The target was an HTH cro/C1-type domain-containing protein.

Target sequence: MGQGTLLFRASLGAVLRAERMRQSMTLRDLSARARVSLGYISEIERGQKEASSELLAALCEALDLPLSSVLRDVSDHVETQELALLPVPGLVERDLRAGDGDVVASAA

Starting nanobody, numbered sequentially along the chain: QVQLVESGGGLVQPGGSLRLSCAASGFTDDDYLIAWFRQAPGKEREGVSWLSGNGLFTTYVDSVKDRFTISRHNANNTVYLQMNMLKPEDTAIYYCAARERRGRSLRYSDFKYWGQGTQVTVSS

Co-folded model of the target and the binder:
Amino acid sequence: MGQGTLLFRASLGAVLRAERMRQSMTLRDLSARARVSLGYISEIERGQKEASSELLAALCEALDLPLSSVLRDVSDHVETQELALLPVPGLVERDLRAGDGDVVASAA
Amino acid sequence: QVQLVESGGGLVQPGGSLRLSCAASGFTDDDYLIAWFRQAPGKEREGVSWLSGNGLFTTYVDSVKDRFTISRHNANNTVYLQMNMLKPEDTAIYYCAARERRGRSLRYSDFKYWGQGTQVTVSS
């Protein structure tokens, strides 16, 4: 399915894994706290499974993080990936605003 | 008033290293995405590396991956670009730039703040 779905899954997985590792938690520790199978968490961290809203809430609670913080980190990860894929200059502006989309080499 | 000032450019031989600095001032928080761009003579400007506003995530254009490292030192609000294994193709003026993290669009013009650039020349 769409590339946006894969990007979201990869970004959420990366954020959750980074946080788990920052807290020095094993997959087994997180599995026990969240009451979610170890294999399922592993697949989510690798971007290979979708986390339902209930599962995401359980994982955030188990990591002692507000959902809003996790979503902000996911947004940051997605943004860096999207920017790296966009051509510089011109094309981005045409994609977003036809009338505003003058090809502009932004001044330095 | 946000300002960005680059430094650290220079002349280096192929295979050498340089570290560019982007000193940022006037930021009210750490929610700006910082990026490095470069423009070689006769070419269009291109993105090189991106650092998320929270400082946790980095991305690189393929041609510099594994050779360049972007990082931030929060104590002095400076973003660095460590450039290793430099090649003649890396010769360019390098610019740091910043955009607000909460942009509603994904546009190059969303980078509102730009440094004046620093020259990197890689030649024998």

All structures and effects described here were computed from predictions of the binding interface, and none was measured.

The first candidate changed the binder's phenylalanine 57 to tyrosine in CDR2 and tyrosine 108 to tryptophan in CDR3. Once these mutations were introduced, the predicted interaction weakened. Phe57 had rested against target Val15, Asp73, Asp76 and His77, and binder Tyr108 against target Val88 and Pro89. The candidate could not be placed reliably, and neither mutation could be blamed alone. The starting design remained the incumbent, the design on which further mutations were made.

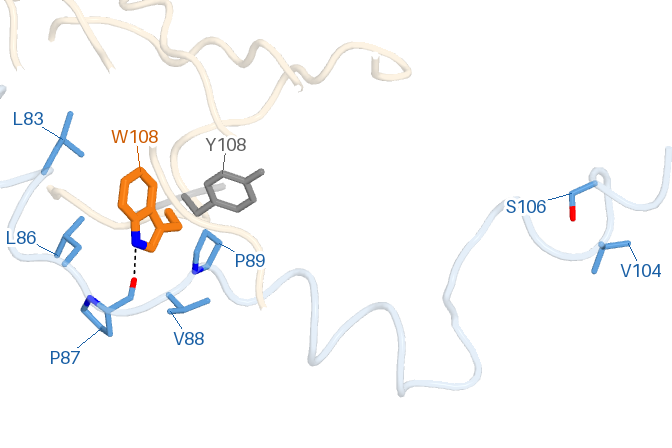
Tyrosine 108 to tryptophan, with the old side chain in gray, the new one in orange, and target residues including Val88 and Pro89 in blue. Only one of the repeated predictions is pictured each time, with dashes for its possible hydrogen bonds; the discussion ignores those that don't recur across predictions.

With arginine 107 changed to tyrosine in CDR3, modelled binding was worse. Arg107 had no consistent partner, and the tyrosine only grazed target Glu82 and Leu86. The binder shifted, so that its Arg101 stopped packing against target Asp76 and its Leu106 left target Glu82 and Leu83. Those losses probably outweighed the ring's faint new contacts.

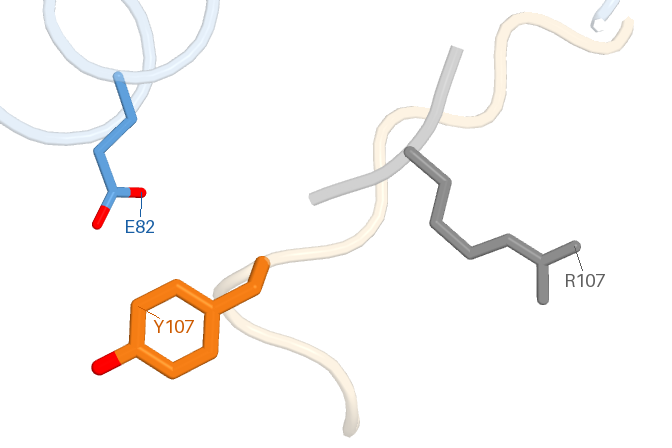
Arginine 107 to tyrosine near target Glu82, with the old binder overlaid on the new pose.

Mutating serine 52 to arginine in CDR2 made the nanobody a far weaker binder in the prediction. Ser52 had sat against target Asp76, and the arginine version found no dependable binding position. An opposite charge looks attractive beside an aspartate, but a site that fits serine may lack room for so long a side chain.

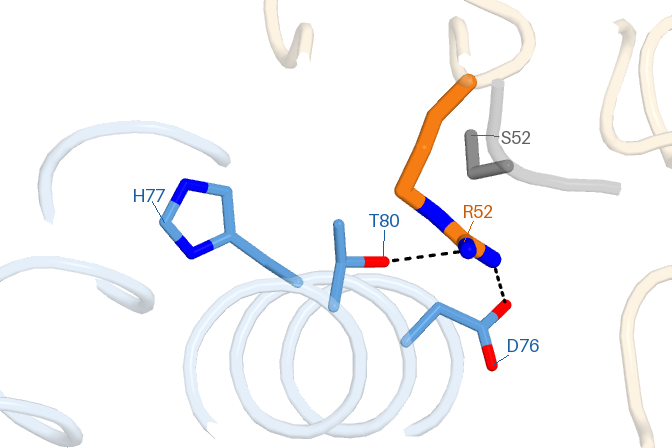
Serine 52 to arginine, with target Asp76, His77 and Thr80.

Next came tyrosine 108 to leucine in CDR3, and predicted affinity fell sharply. No trustworthy pose emerged to show what became of the packing against target Val88 and Pro89. Leucine is hydrophobic too, so that property alone seemed insufficient.

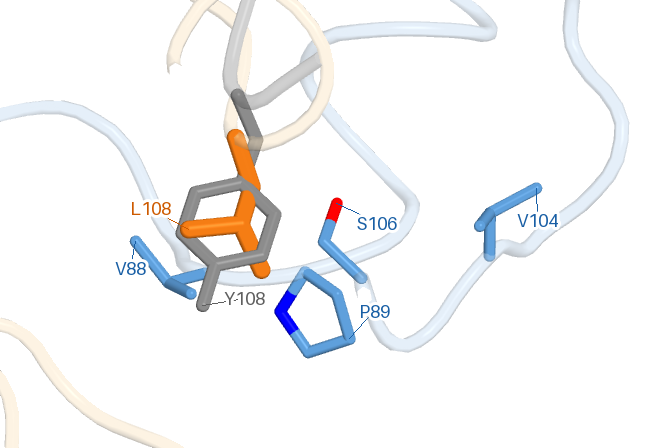
Tyrosine 108 to leucine, overlaid on the earlier pose near target Val88 and Pro89.

Once leucine 33 was changed to lysine in CDR1, the computed interaction weakened greatly. Leu33 had lain against target Glu79 and Leu83. Although lysine could in principle pair with the glutamate, the complex was too uncertain to interpret. Putting a charge beside the target's nonpolar Leu83 was a plausible cost.

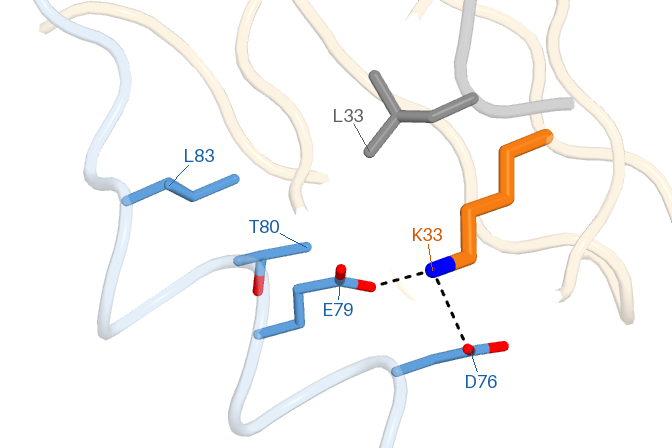
Leucine 33 to lysine among target Asp76, Glu79, Thr80 and Leu83.

With leucine 106 mutated to phenylalanine in CDR3, predicted binding was worse. Leu106 had fitted against target Glu82, Leu83 and Leu86, where a helix gave way to a loop. The larger, stiffer ring may have matched that surface poorly, though there was no reliable pose to confirm it.

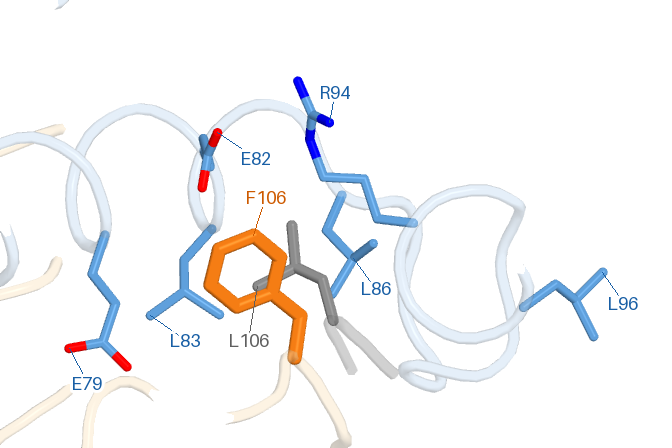
Leucine 106 to phenylalanine, with target residues including Glu82, Leu83 and Leu86.

Combining leucine 56 to histidine in CDR2 with leucine 106 to lysine in CDR3 gave a binder expected to be weaker. Leu56 had lacked a steady contact, and histidine merely brushed target Asp73. Binder Lys106 kept only a light touch on target Leu86, giving up the packing against target Glu82 and Leu83. That loss was a possible cause, but the mutations were not tested separately.

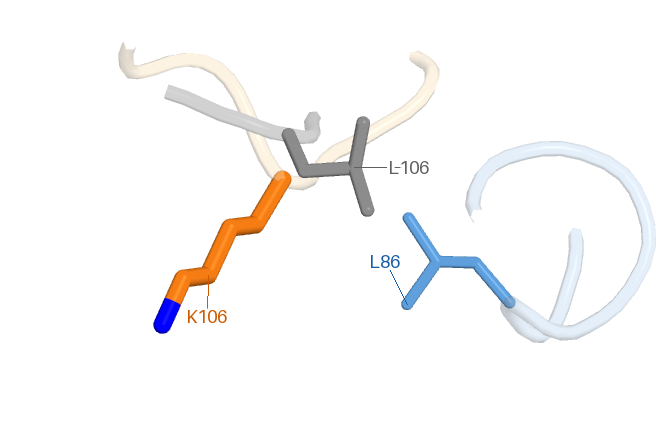
Leucine 106 to lysine near target Leu86, with the old binder overlaid on the new pose.

The next candidate carried tyrosine 108 to histidine in CDR3, and predicted affinity dropped steeply. Its placement was uncertain. Histidine's smaller, more polar ring presumably could not replace tyrosine against target Val88 and Pro89, suggesting that this loop favored tyrosine's particular size and shape.

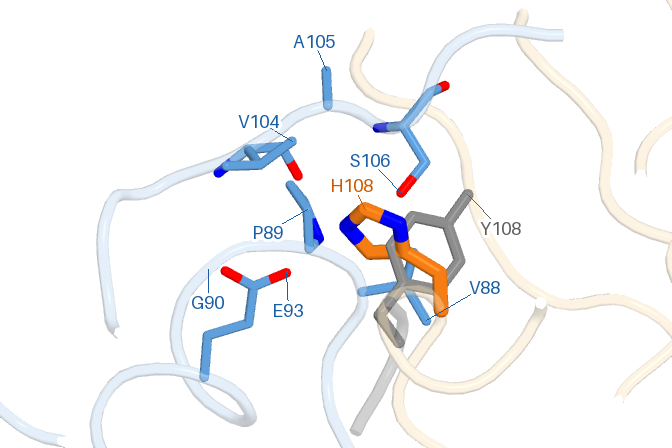
Tyrosine 108 to histidine, overlaid on the earlier pose near target Val88, Pro89 and Gly90.

Once arginine 102 was changed to glycine in CDR3, the modelled interaction strengthened. Arg102 had made no lasting contact, whereas the glycine formed a backbone hydrogen bond to target Glu79. Binder Arg99 also gained packing against target Leu83. Glycine allows backbone angles that other residues resist, which may have let the loop settle against the target helix. This candidate became the incumbent.

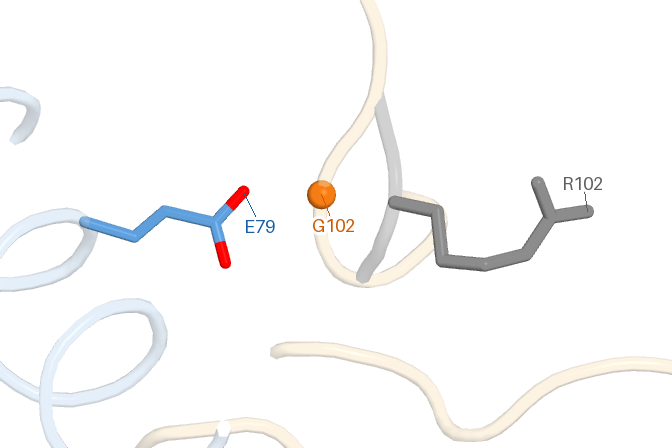
Arginine 102 to glycine, with target Glu79.

With aspartate 29 changed to isoleucine in CDR1 and glycine 103 to alanine in CDR3, predicted binding was better. Position 29 had no regular partner before or after, while position 103 went from none to skimming target Glu79. Elsewhere, binder Asn54 gained a backbone hydrogen bond to target Asp76, and binder Arg99 packed against target Glu79. The benefit may have been indirect and could not be assigned to either mutation. Both were carried forward.

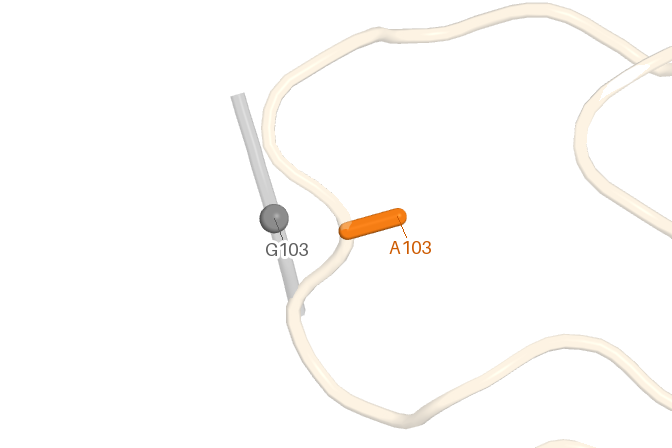
Glycine 103 to alanine, with the old binder overlaid on the new pose and no target residue near enough to draw.

Mutating leucine 56 to lysine in CDR2 produced a binder computed to be tighter. In the incumbent, Leu56 only just reached target Asp73. Lysine packed against that aspartate and formed a salt bridge, so a flexible positive side chain apparently suited this acidic spot. This candidate took over as the incumbent.

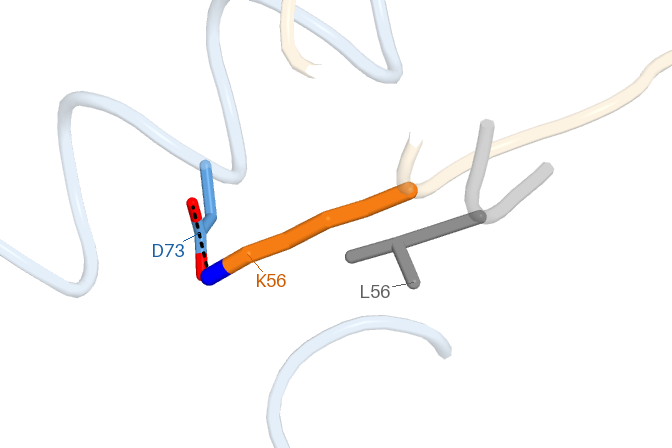
Leucine 56 to lysine beside target Asp73.

Next came leucine 33 to valine in CDR1 with arginine 107 to serine in CDR3, and predicted affinity was roughly maintained. Leu33 had packed against target Glu79, Thr80 and Leu83, whereas the shorter valine only brushed Glu79 and Leu83. Position 107 still grazed target Leu86, and binder Asn54 lost its backbone hydrogen bond to target Asp76. The contacts did not explain why these losses cost so little. The incumbent stayed.

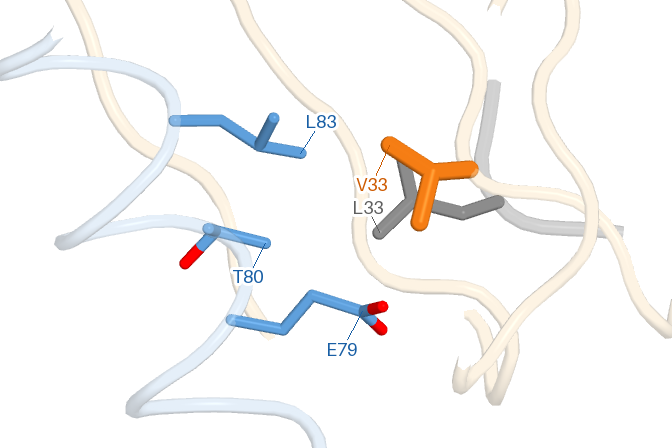
Leucine 33 to valine, with target Glu79, Thr80 and Leu83.

Once arginine 107 to serine was introduced alone, the modelled interaction persisted essentially unaltered. The binder shifted, but either side chain made only glancing contact with target Leu86. The positive charge seemed dispensable here, and the mutation was not kept.

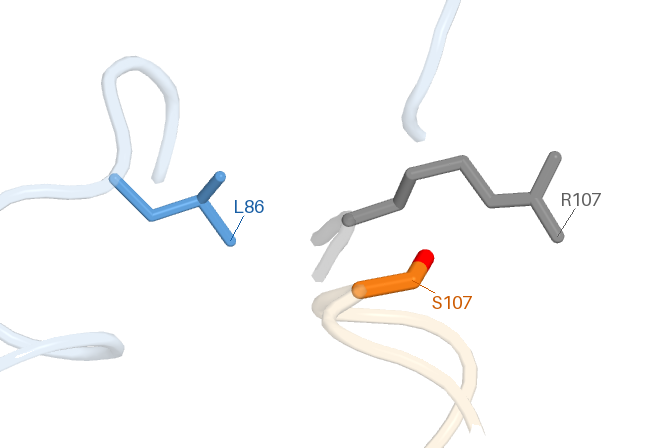
Arginine 107 to serine near target Leu86.

With tryptophan 50 changed to leucine and threonine 59 to asparagine, both in CDR2, computed binding was worse. Leu50 retained the packing against target Leu83 and Ala84 and added Thr80, but binder Asn59 lost threonine's hydrogen bonds to target Thr80 and Gln81. As the binder moved, its Leu33 left target Thr80 and its Phe111 left target Leu83. Either mutation could have disturbed the fit.

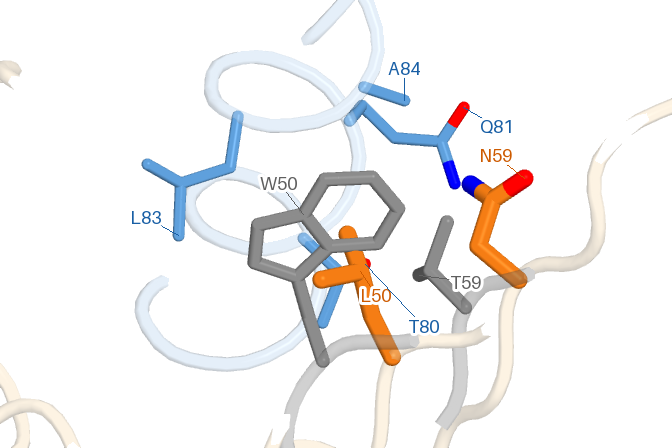
Tryptophan 50 to leucine and threonine 59 to asparagine, with target Thr80, Gln81, Leu83 and Ala84.

Changing lysine 56 to tyrosine in CDR2 gave a binder predicted to be weaker. The salt bridge and packing with target Asp73 disappeared, and the neutral ring found no stable partner. Bulk apparently could not substitute for charge.

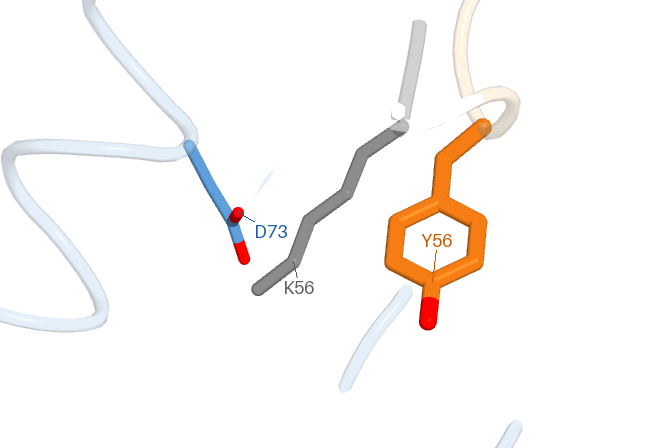
Lysine 56 to tyrosine, with target Asp73.

The next candidate carried leucine 33 to arginine in CDR1, and predicted affinity worsened greatly. Arginine formed a salt bridge with target Glu79 but gave up leucine's packing against target Glu79, Thr80 and Leu83. The binder shifted, costing its Phe57 the contact with target Asp76, its Thr59 the hydrogen bond to target Thr80, and its Arg99 the packing against target Glu79. As with lysine, a long charged side chain seemed to disrupt this site.

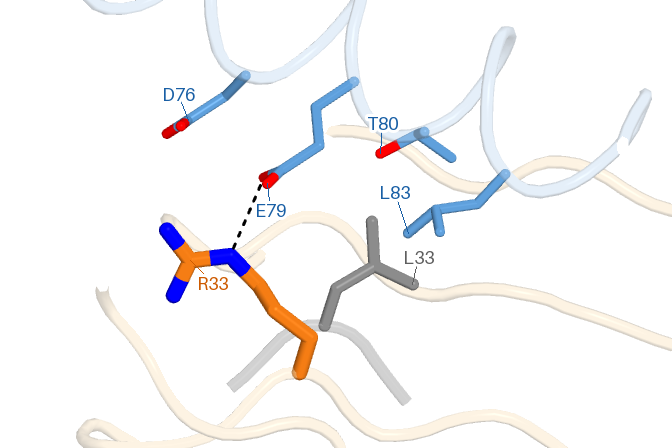
Leucine 33 to arginine among target Asp76, Glu79, Thr80 and Leu83.

Once lysine 56 was mutated to asparagine, the computed interaction weakened. The shorter, neutral side chain no longer engaged target Asp73, the pose moved, and binder Asn54 lost its backbone hydrogen bond to target Asp76. Polarity without lysine's reach and charge appeared insufficient.

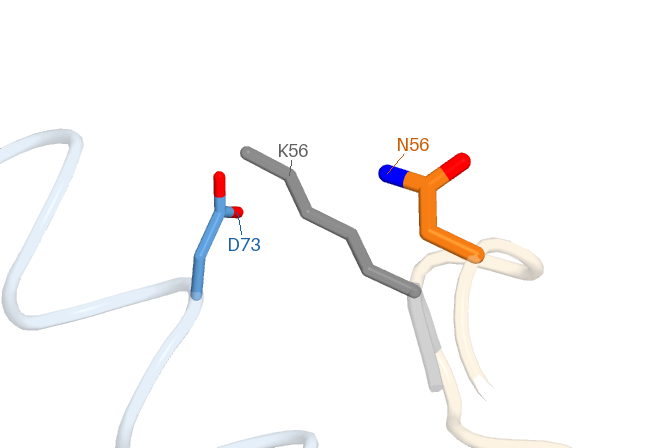
Lysine 56 to asparagine, with target Asp73.

With glutamate 100 changed to aspartate in CDR3, predicted binding was about the same. Both acidic side chains scarcely met target Glu79, so shortening this one probably disturbed little. The incumbent was retained.

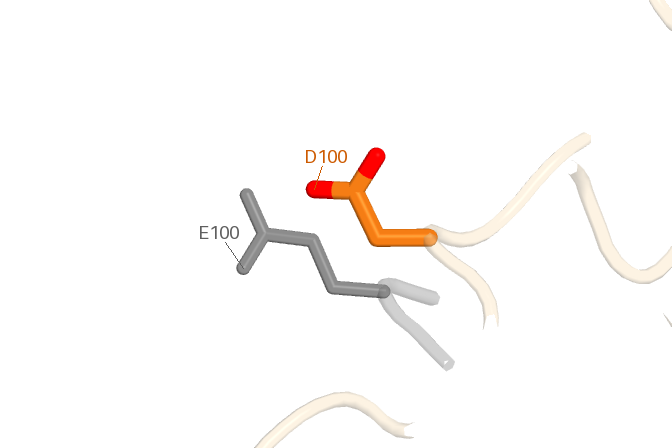
Glutamate 100 to aspartate, with no target residue near enough to draw.

The best design combined aspartate 29 to isoleucine, leucine 56 to lysine, arginine 102 to glycine and glycine 103 to alanine. It was predicted to bind far better than the starting nanobody, with moderate confidence in the modelled interface.

Final sequence: QVQLVESGGGLVQPGGSLRLSCAASGFTIDDYLIAWFRQAPGKEREGVSWLSGNGKFTTYVDSVKDRFTISRHNANNTVYLQMNMLKPEDTAIYYCAARERGARSLRYSDFKYWGQGTQVTVSS

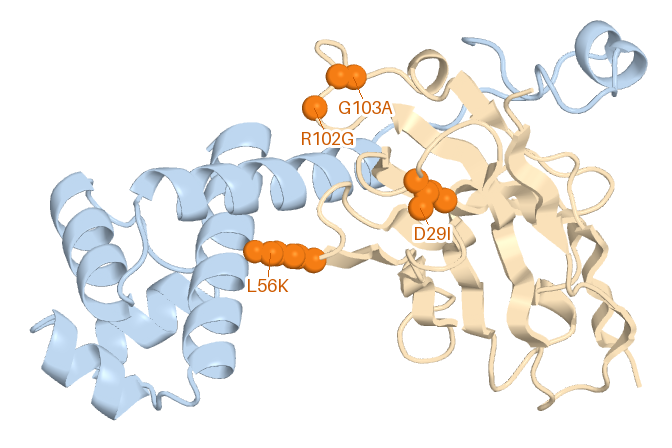
The final complex, with the target in pale blue, the binder in pale orange and the changed side chains as orange spheres.

The predictions favored a binder that met the target's acidic Asp73, Asp76 and Glu79 with its own Lys56, Arg101 and Arg99, respectively, supported by hydrogen bonds from Asn54, Thr59 and the backbone of Gly102. They also favored nonpolar packing around target Leu83 from binder Leu33, Trp50, Leu106 and Phe111, with binder Phe57 against the helices and binder Tyr108 against the target loop from Leu86 to Pro89. They disfavored long positive side chains at binder positions 33 and 52, the replacements tried for Leu106 and Tyr108, tyrosine at 107, and loss of the charge at 56. Complementary charge appeared to help only where it left the surrounding packing intact.